The starting design is a nanobody (VHH) modelled against the ferredoxin subunit of phenylpropionate dioxygenase.

Target sequence: MSEQWVCAGHAGALSEDTPIEFKRTDGVEIGIYRVGDEVYALENVCPHAYALLTQGFVDEGTVECPLHEAVFDIRTGECLKGPGGRALKQYAVRLAGEEIQIKVE

Starting nanobody: EVQLVESGGGLVQAGGSLRLSCAASGFAVSKSYIGWYRQAPGKQRVVVASINRNGVPYYPDSVKGRFTISRDNAKNTVYLQMNSLKPEDTAVYYCAKRFFYGGEIYNHWGQGTQVTVSS

A model of the two together, with the target as the first chain:
């Protein structure tokens, strides 16, 4: 691979309540979030059924699935409420100037 | 005071269409997470559409392709366009605004509007 990191969006589009959806070329769906000065990238498909978490309710460092109301901690991916789901997979993400970058595996 | 008032429900034959309105006051729909939910007799209230603060909609598979949520920021109103209606869509439909308070997530609910789809 000639590049380890790919552009996933512009930092200005991301705020604590406006996450960004990103789909890798291999089809993996990733949600990108801001909490304070940090950015986080998590698995975007809810573990309980197909629903995109970035389409749900995001506030105060949490994201709620729009379908089943499961709630996850954005910083850790841990399930805080809901029907007892696993933690979300975390992905490497960084800010490079004004660019949000996701690590290609 | 936050209020949501649903309208546009009624009786419609299968295959028909209805457009529900949710008139909001006390907050801006443009900066809010708004959902449409429905509750059939003896069933749980379930989401059928939502629109997040960034304007991105969500639909469960049961209505995807048939229902469309939209908002009119000038009128402070959220709509649910329901097409290709089926008898299974018969329910009371509610709009709700989600909000975070004291570490918990809550809803401001509207009063509901009845939709009845006859076969």
């Amino acid at each position: 691979m000639s590049e380890q990191w790919v552009c996933a969006g512009h930092a200005g589009a991301l705020s604590e309540d406006t996450p960004i959806e990103f789909k890798r070329t291999d089809g993996v769906e990733i949600g990108i979030y801001r909490v304070g000065d940090e950015v986080y990238a998590l698995e975007n498909v809810c573990p309980h059924a197909y629903a995109l978490l970035t389409q749900g309710f995001v506030d105060e460092g949490t994201v709620e699935c729009p379908l089943h109301e499961a709630v996850f901690d954005i910083r850790t991916g841990e399930c805080l409420k809901g029907p007892g789901g696993r933690a979300l997979k975390q992905y490497a993400v960084r800010l490079a100037g004004e660019e949000i970058q996701i690590k290609v595996e | 005071e936050v209020q949501l008032v649903e309208s546009g429900g009624g009786l419609v034959q299968a295959g028909g269409s209805l457009r529900l309105s949710c008139a909001a006051s006390g907050f801006a729909v443009s900066k809010s997470y708004i959902g449409w939910y429905r509750q059939a007799p003896g069933k749980q209230r379930v989401v059928v559409a939502s629109i997040n603060r960034n304007g991105v909609p969500y639909y469960p598979d049961s209505v995807k392709g048939r229902f469309t949520i939209s908002r009119d920021n000038a009128k402070n109103t959220v709509y649910l366009q329901m097409n290709s209606l089926k008898p299974e869509d018969t329910a009371v439909y509610y709009c709700a605004k989600r909000f975070f308070y004291g570490g918990e997530i809550y809803n401001h609910w509207g009063q509901g509007t009845q939709v009845t789809v006859s076969s």

All structures and binding outcomes here are computed predictions, not measurements. Residues are numbered sequentially along each chain, without an antibody numbering scheme.

The nanobody sits across the target's Phe57, surrounding it with Tyr33 of CDR1 and Arg98, Phe100 and Ile105 of CDR3. Its CDR2 residue Tyr58 lies against target Ala51, Gln55, Pro66 and Leu67. Salt bridges run from binder Arg53 to target Asp17 and Asp59, from binder Arg98 to target Glu64 and Glu69, and from binder Glu104 to target Lys81. Each variant mutates the template, meaning the best nanobody so far, and is compared with it. The starting design is the first template.

## Variant 1: Tyr33Ser/Asn52Leu

Tyr33Ser/Asn52Leu is predicted to bind far worse. In the template, Tyr33 rests on target Gly56 and Phe57, while Asn52 hydrogen-bonds to the backbone of target Thr54. Serine lacks the ring, leucine's side chain cannot hydrogen-bond, and the variant has no reliable placement on the target. Either mutation, or both, could be responsible.

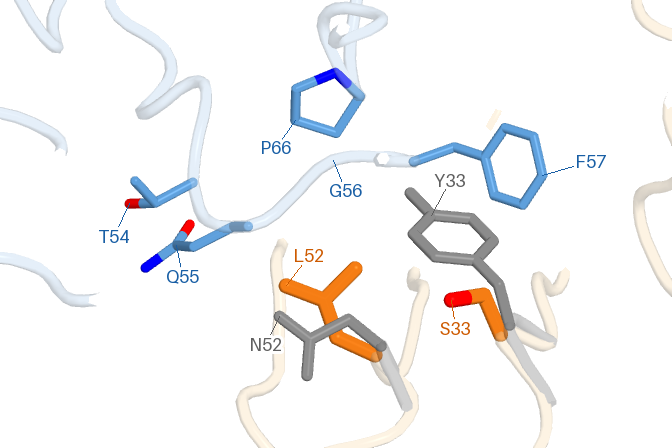
Tyr33Ser/Asn52Leu overlaid on the template's pose, with old side chains gray, new ones orange, and target Thr54, Gln55, Gly56, Phe57 and Pro66 blue. Throughout, dashed lines are the polar contacts of just the one model drawn; the text counts only contacts that most of the models share.

## Variant 2: Phe99Leu

With Phe99Leu, predicted binding is much worse. Phe99 only grazes target Phe57, so its contacts do not explain why the modelled complex becomes uncertain. The ring may help hold CDR3 in shape.

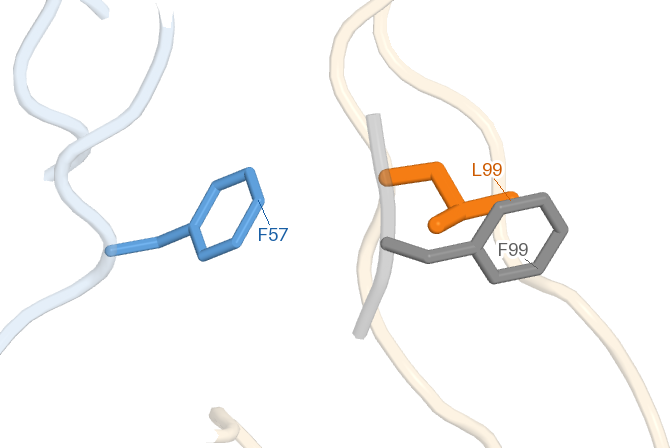
Phe99Leu beside target Phe57.

## Variant 3: Asn54Ile

The Asn54Ile variant is expected to bind far worse than the template. Asn54 lies against Thr18 in a target loop, and with isoleucine no convincing binding mode emerges. A branched, nonpolar side chain may suit this polar spot poorly, or may distort the CDR2 turn.

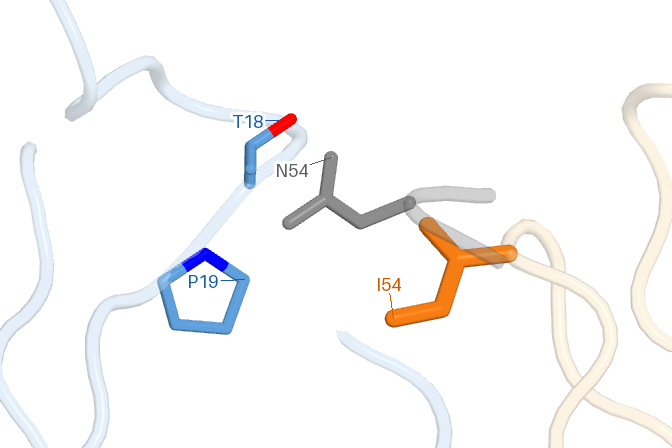
Asn54Ile with target Thr18 and Pro19.

## Variant 4: Tyr58Lys/Phe100Tyr

Together, Tyr58Lys/Phe100Tyr make predicted binding far worse, and the nanobody's position becomes unclear. Lysine brings a charge to where Tyr58 covers the target's nonpolar Ala51, Pro66 and Leu67. Tyrosine adds a hydroxyl to where Phe100 meets target Phe57, Asp59 and Glu60. Burying the charge is a plausible cost, but the two mutations are not tested separately.

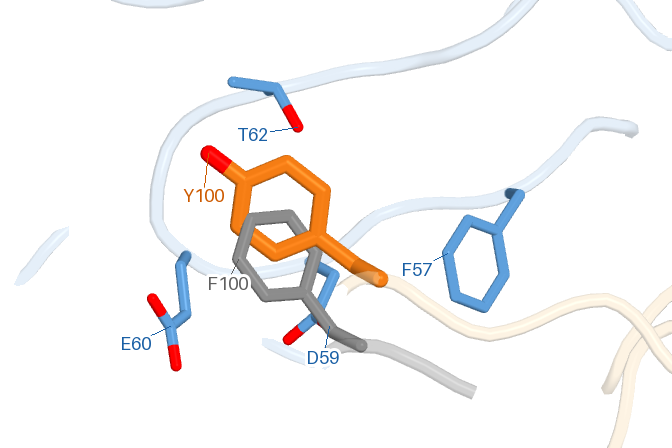
Phe100Tyr among target Phe57, Asp59, Glu60 and Thr62.

## Variant 5: Arg98Ser

Arg98Ser is predicted to bind far worse. Arg98 lies along target Phe57 and pairs its positive charge with target Glu64 and Glu69. Serine has neither the reach nor the charge, which probably explains why no dependable complex is modelled. The starting design remains the template.

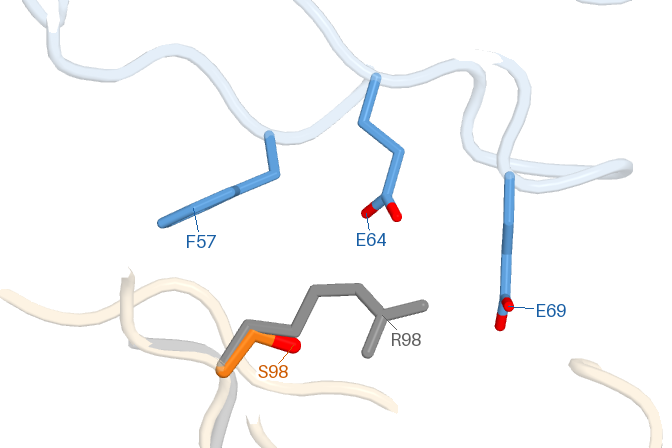
Arg98Ser overlaid on the template's pose, near target Phe57, Glu64 and Glu69.

## Variant 6: Tyr58Val

Tyr58Val is predicted to bind better and becomes the template. Valine gives up target Ala51 but keeps Gln55, Pro66 and Leu67, suggesting that a wholly nonpolar side chain suits this patch.

The interface also adjusts elsewhere, which may contribute. Binder Asn54 gains hydrogen bonds to target Thr18 and the Asp17 backbone, and binder Pro60 meets target Leu67. Meanwhile, binder Asn52 loses its bond to target Thr54, and binder Arg98 no longer packs closely against target Glu64.

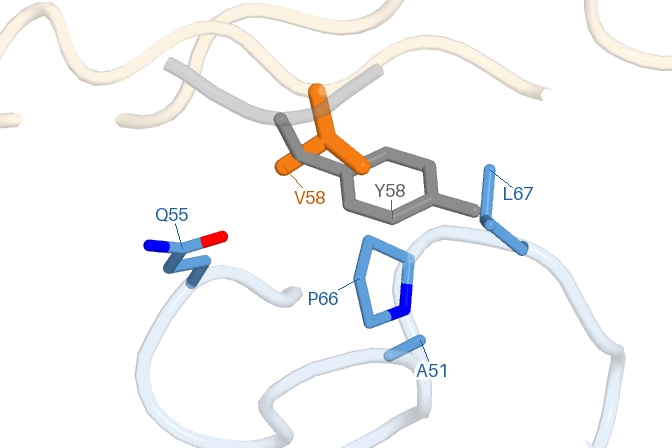
Tyr58Val with target Ala51, Gln55, Pro66 and Leu67.

## Variant 7: Arg53Tyr

Predicted binding is worse with Arg53Tyr. In this template, Arg53 forms a salt bridge with target Asp17 and a hydrogen bond to the backbone of the target's own Val58. Tyrosine keeps that backbone bond and leans on target Asp17 and Phe57, but the salt bridge goes, as do binder Asn54's hydrogen bonds to target Asp17 and Thr18. Ring packing seems a poor exchange for positive charge here.

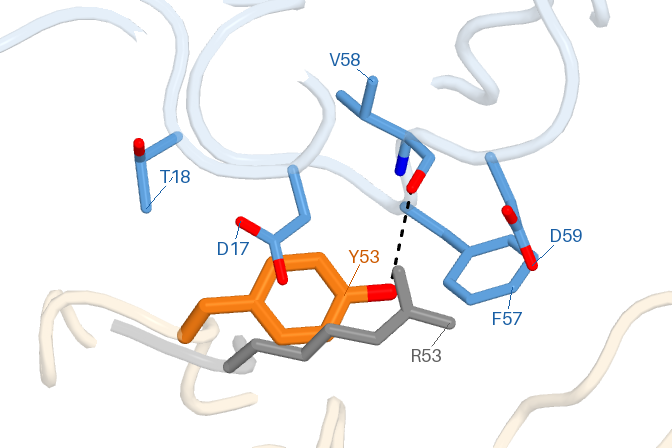
Arg53Tyr with target Asp17, Thr18, Phe57, Val58 and Asp59.

## Variant 8: Tyr59Phe

Tyr59Phe is predicted to bind about as well as the template and is not carried forward. Either ring merely brushes target Leu67, so the hydroxyl appears dispensable. Nearby, binder Arg53 settles against target Asp17, while binder Asn54 loses its bond to that residue's backbone.

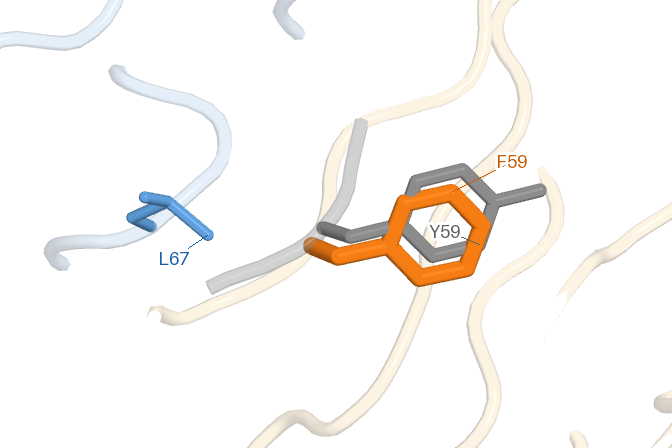
Tyr59Phe beside target Leu67.

## Variant 9: Phe100Asn

Phe100Asn leaves predicted binding essentially unchanged, and the template keeps Phe100. Asparagine rests against target Asp59 and Glu60, just as phenylalanine does. Since a small amide can stand in for it, the ring probably gains little from these acidic neighbours.

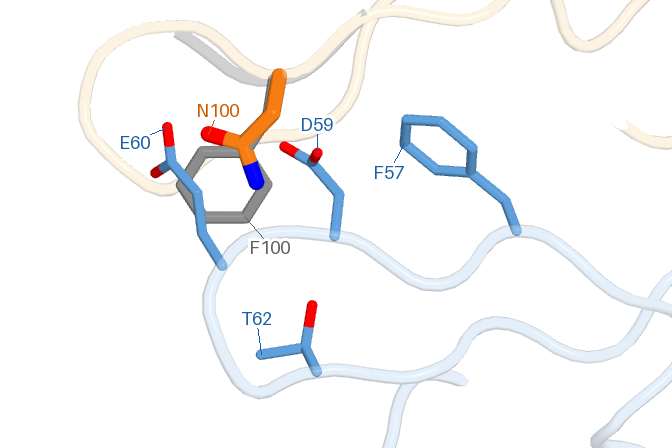
Phe100Asn near target Phe57, Asp59, Glu60 and Thr62.

## Variant 10: Val58Ala

The nanobody carrying Val58Ala is expected to bind far worse. Valine spans target Gln55, Pro66 and Leu67, whereas alanine reaches only Pro66. Binder Asn54 also loses its bond to the backbone of target Asp17. A methyl group is apparently too small to cover the patch, so valine's advantage over tyrosine does not mean that smaller is always better.

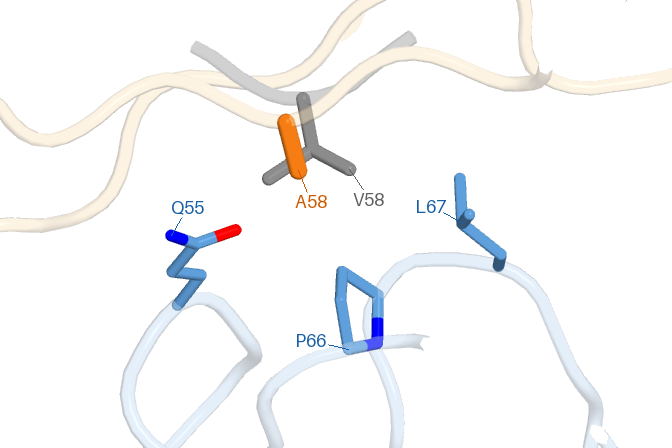
Binder Val58Ala with target Gln55, Pro66 and Leu67.

## Variant 11: Tyr59Ile/Phe100Ser

Tyr59Ile/Phe100Ser is predicted to bind much like the template, and neither mutation is kept. Ser100 retains phenylalanine's contacts with target Asp59 and Glu60 and adds a hydrogen bond to Asp59. Ile59 makes no lasting contact, where tyrosine skims target Leu67.

Elsewhere, binder Arg53 gains packing against target Asp17, but binder Asn54 loses its bond to that residue's backbone, and binder Val47 and Ile105 part from target Leu67 and Val71, respectively. The gains and losses may cancel.

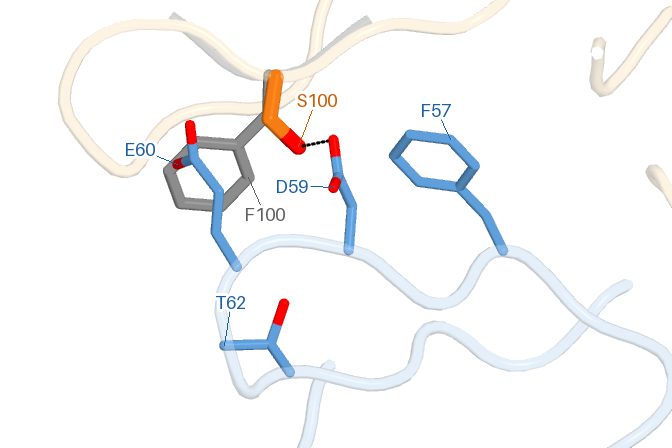
Phe100Ser with target Phe57, Asp59, Glu60 and Thr62.

## Variant 12: Phe100Arg

With Phe100Arg, the nanobody is predicted to bind better, and the mutation joins Val58 in the template. Where phenylalanine simply lies against target Asp59 and Glu60, arginine forms salt bridges with both. It also hydrogen-bonds to target Thr62 and the Asp59 backbone, although binder Ile105 loses touch with target Val71. The variants with neutral asparagine or serine here bring no gain, so arginine's charge and reach are the likely advantage.

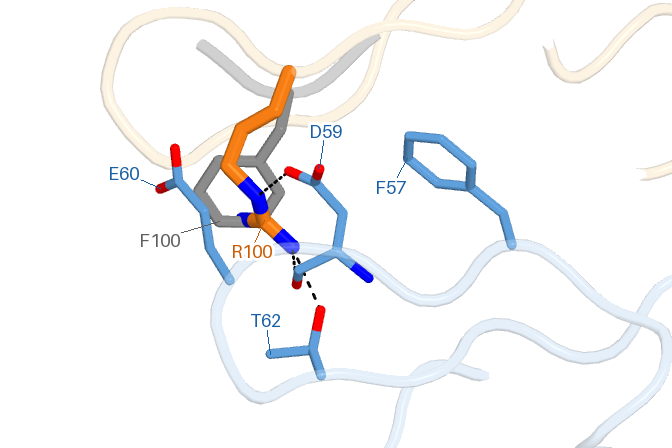
Phe100Arg among target Phe57, Asp59, Glu60 and Thr62.

## Variant 13: Val56Arg

Val56Arg is predicted to bind worse. Valine sits against target Gln55, which arginine hardly contacts. Binder Asn52 shifts its hydrogen bond from the backbone of target Gln55 to that of Thr54, binder Asn54 loses its bond to target Thr18, and binder Arg53 gains packing against target Asp17. The new arginine finds no salt bridge, so it seems to sacrifice a compact contact for little return.

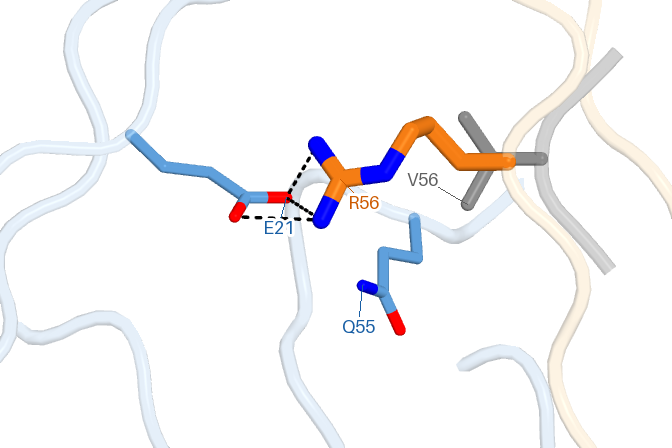
Val56Arg with target Glu21 and Gln55.

## Variant 14: Arg98Tyr/Ile105Phe

The pair Arg98Tyr/Ile105Phe gives far worse predicted binding. Both template residues press on target Phe57, and Arg98 also forms a salt bridge with target Glu64. The aromatic replacements remove that charge and may crowd Phe57. The variant yields no trustworthy complex, and each mutation's share of the loss is unknown.

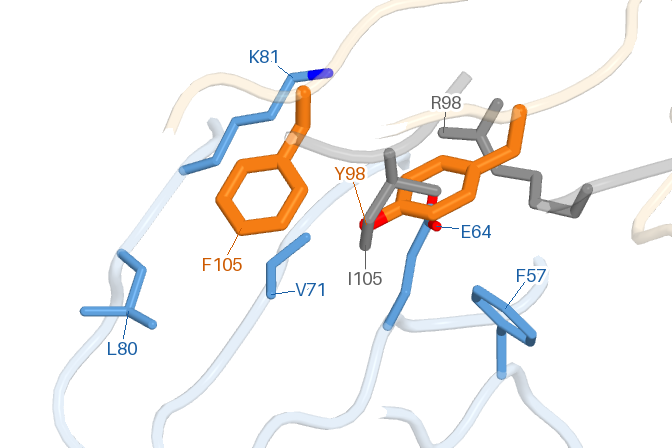
Arg98Tyr/Ile105Phe with target Phe57, Glu64, Val71, Leu80 and Lys81.

## Variant 15: Arg53Lys/Val58Phe

Arg53Lys/Val58Phe is predicted to bind better, and both mutations enter the template alongside Arg100. Lys53 preserves arginine's salt bridge to target Asp59 and its bond to the backbone of target Val58. It adds a salt bridge to target Asp17 and packing against Asp17 and Phe57. Phe58 covers target Pro66 and Leu67 as valine does, but contacts Ala51 instead of Gln55.

Binder Asn52 moves its backbone bond from target Gln55 to Thr54, binder Arg98 regains packing against target Glu64, and binder Asn54 loses its bond to target Thr18. Better charge pairing and fuller nonpolar coverage are both plausible reasons for the gain, and neither mutation can be credited alone.

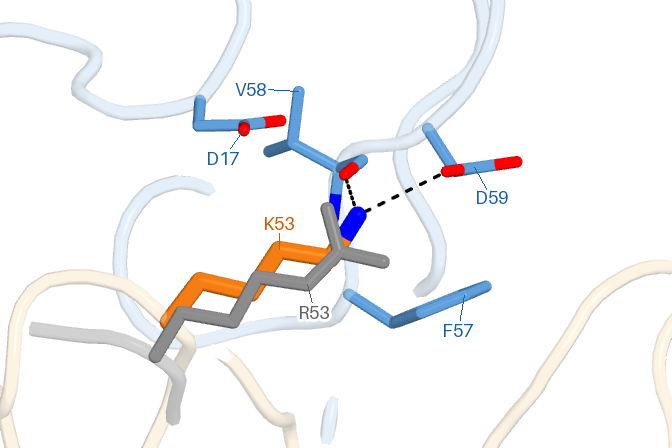
Arg53Lys with target Asp17, Phe57, Val58 and Asp59.

## Variant 16: Arg98Asn

Arg98Asn makes expected binding far worse. In the template, Arg98 lies against target Phe57 and forms salt bridges with Glu64 and Glu69. With asparagine, as with serine, the nanobody cannot be placed reliably. Polarity alone appears to be no substitute for a long, positively charged side chain.

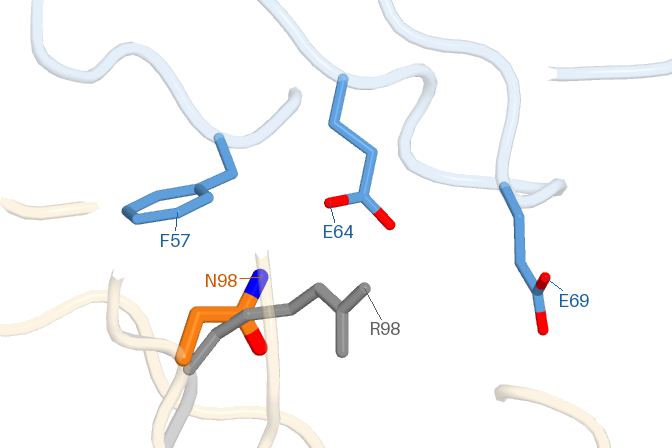
Arg98Asn near target Phe57, Glu64 and Glu69.

## Variant 17: Asn54His

Asn54His is predicted to bind about equally well, so the template keeps Asn54. Histidine maintains the contact with target Thr18, reaches Pro19 and hydrogen-bonds to the Asp17 backbone, yet these additions bring no clear benefit. Set beside the isoleucine result, this suggests that the position accepts a larger side chain if it is polar or fits the turn.

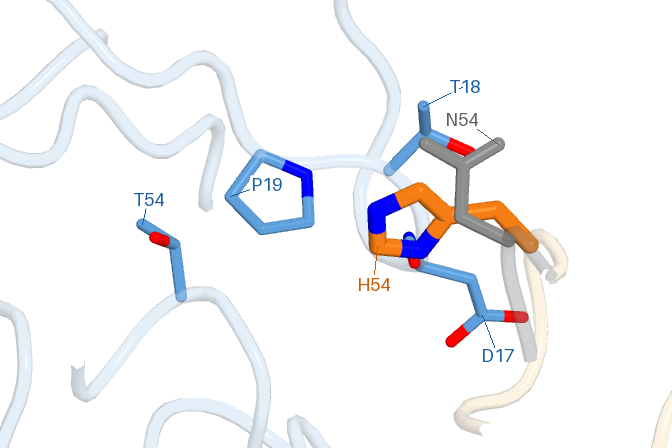
Asn54His with target Asp17, Thr18, Pro19 and Thr54.

## What this target wants from a binder

The best design is variant 15, which differs from the starting nanobody by Arg53Lys/Tyr58Phe/Phe100Arg. It is predicted to bind far better than the start, with a confidently modelled interface.

Final nanobody: EVQLVESGGGLVQAGGSLRLSCAASGFAVSKSYIGWYRQAPGKQRVVVASINKNGVPFYPDSVKGRFTISRDNAKNTVYLQMNSLKPEDTAVYYCAKRFRYGGEIYNHWGQGTQVTVSS

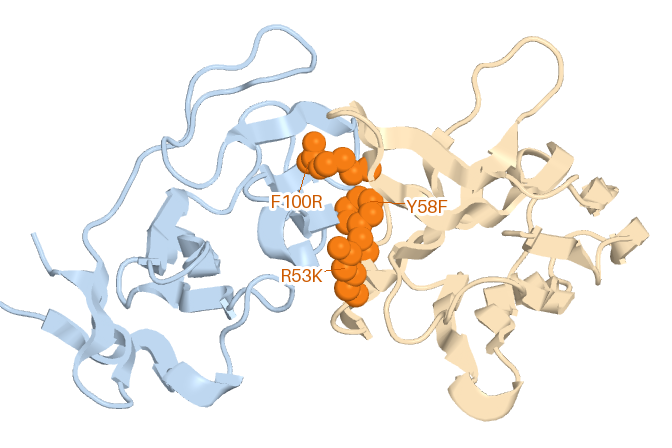
The final complex, with the target pale blue, the nanobody pale orange, and its changed side chains Lys53, Phe58 and Arg100 as orange spheres.

The predictions favor long, positive side chains aimed at the target's acidic residues: Arg98 at Glu64 and Glu69, Arg100 at Asp59 and Glu60, and lysine or arginine at position 53 at Asp17 and Asp59. They also favor a substantial nonpolar side chain at binder position 58, valine or phenylalanine, over target Pro66 and Leu67, although phenylalanine is tested only together with Lys53.

In the best design, binder Tyr33, Lys53, Arg98 and Ile105 surround target Phe57. Binder Val47, Asn52 and Glu104 add support at target Leu67, the Thr54 backbone and Lys81, respectively. Binder position 54 accepts asparagine or histidine, and position 59 appears tolerant.

The binder changes to avoid, by these predictions, are removing the charge at 53 or 98, shrinking 58 to alanine, and placing isoleucine at 54, arginine at 56 or leucine at 99. Tyr33 and Asn52 are safest kept, since replacing them together is costly. Added positive charge appears to help only where it reaches an acidic partner.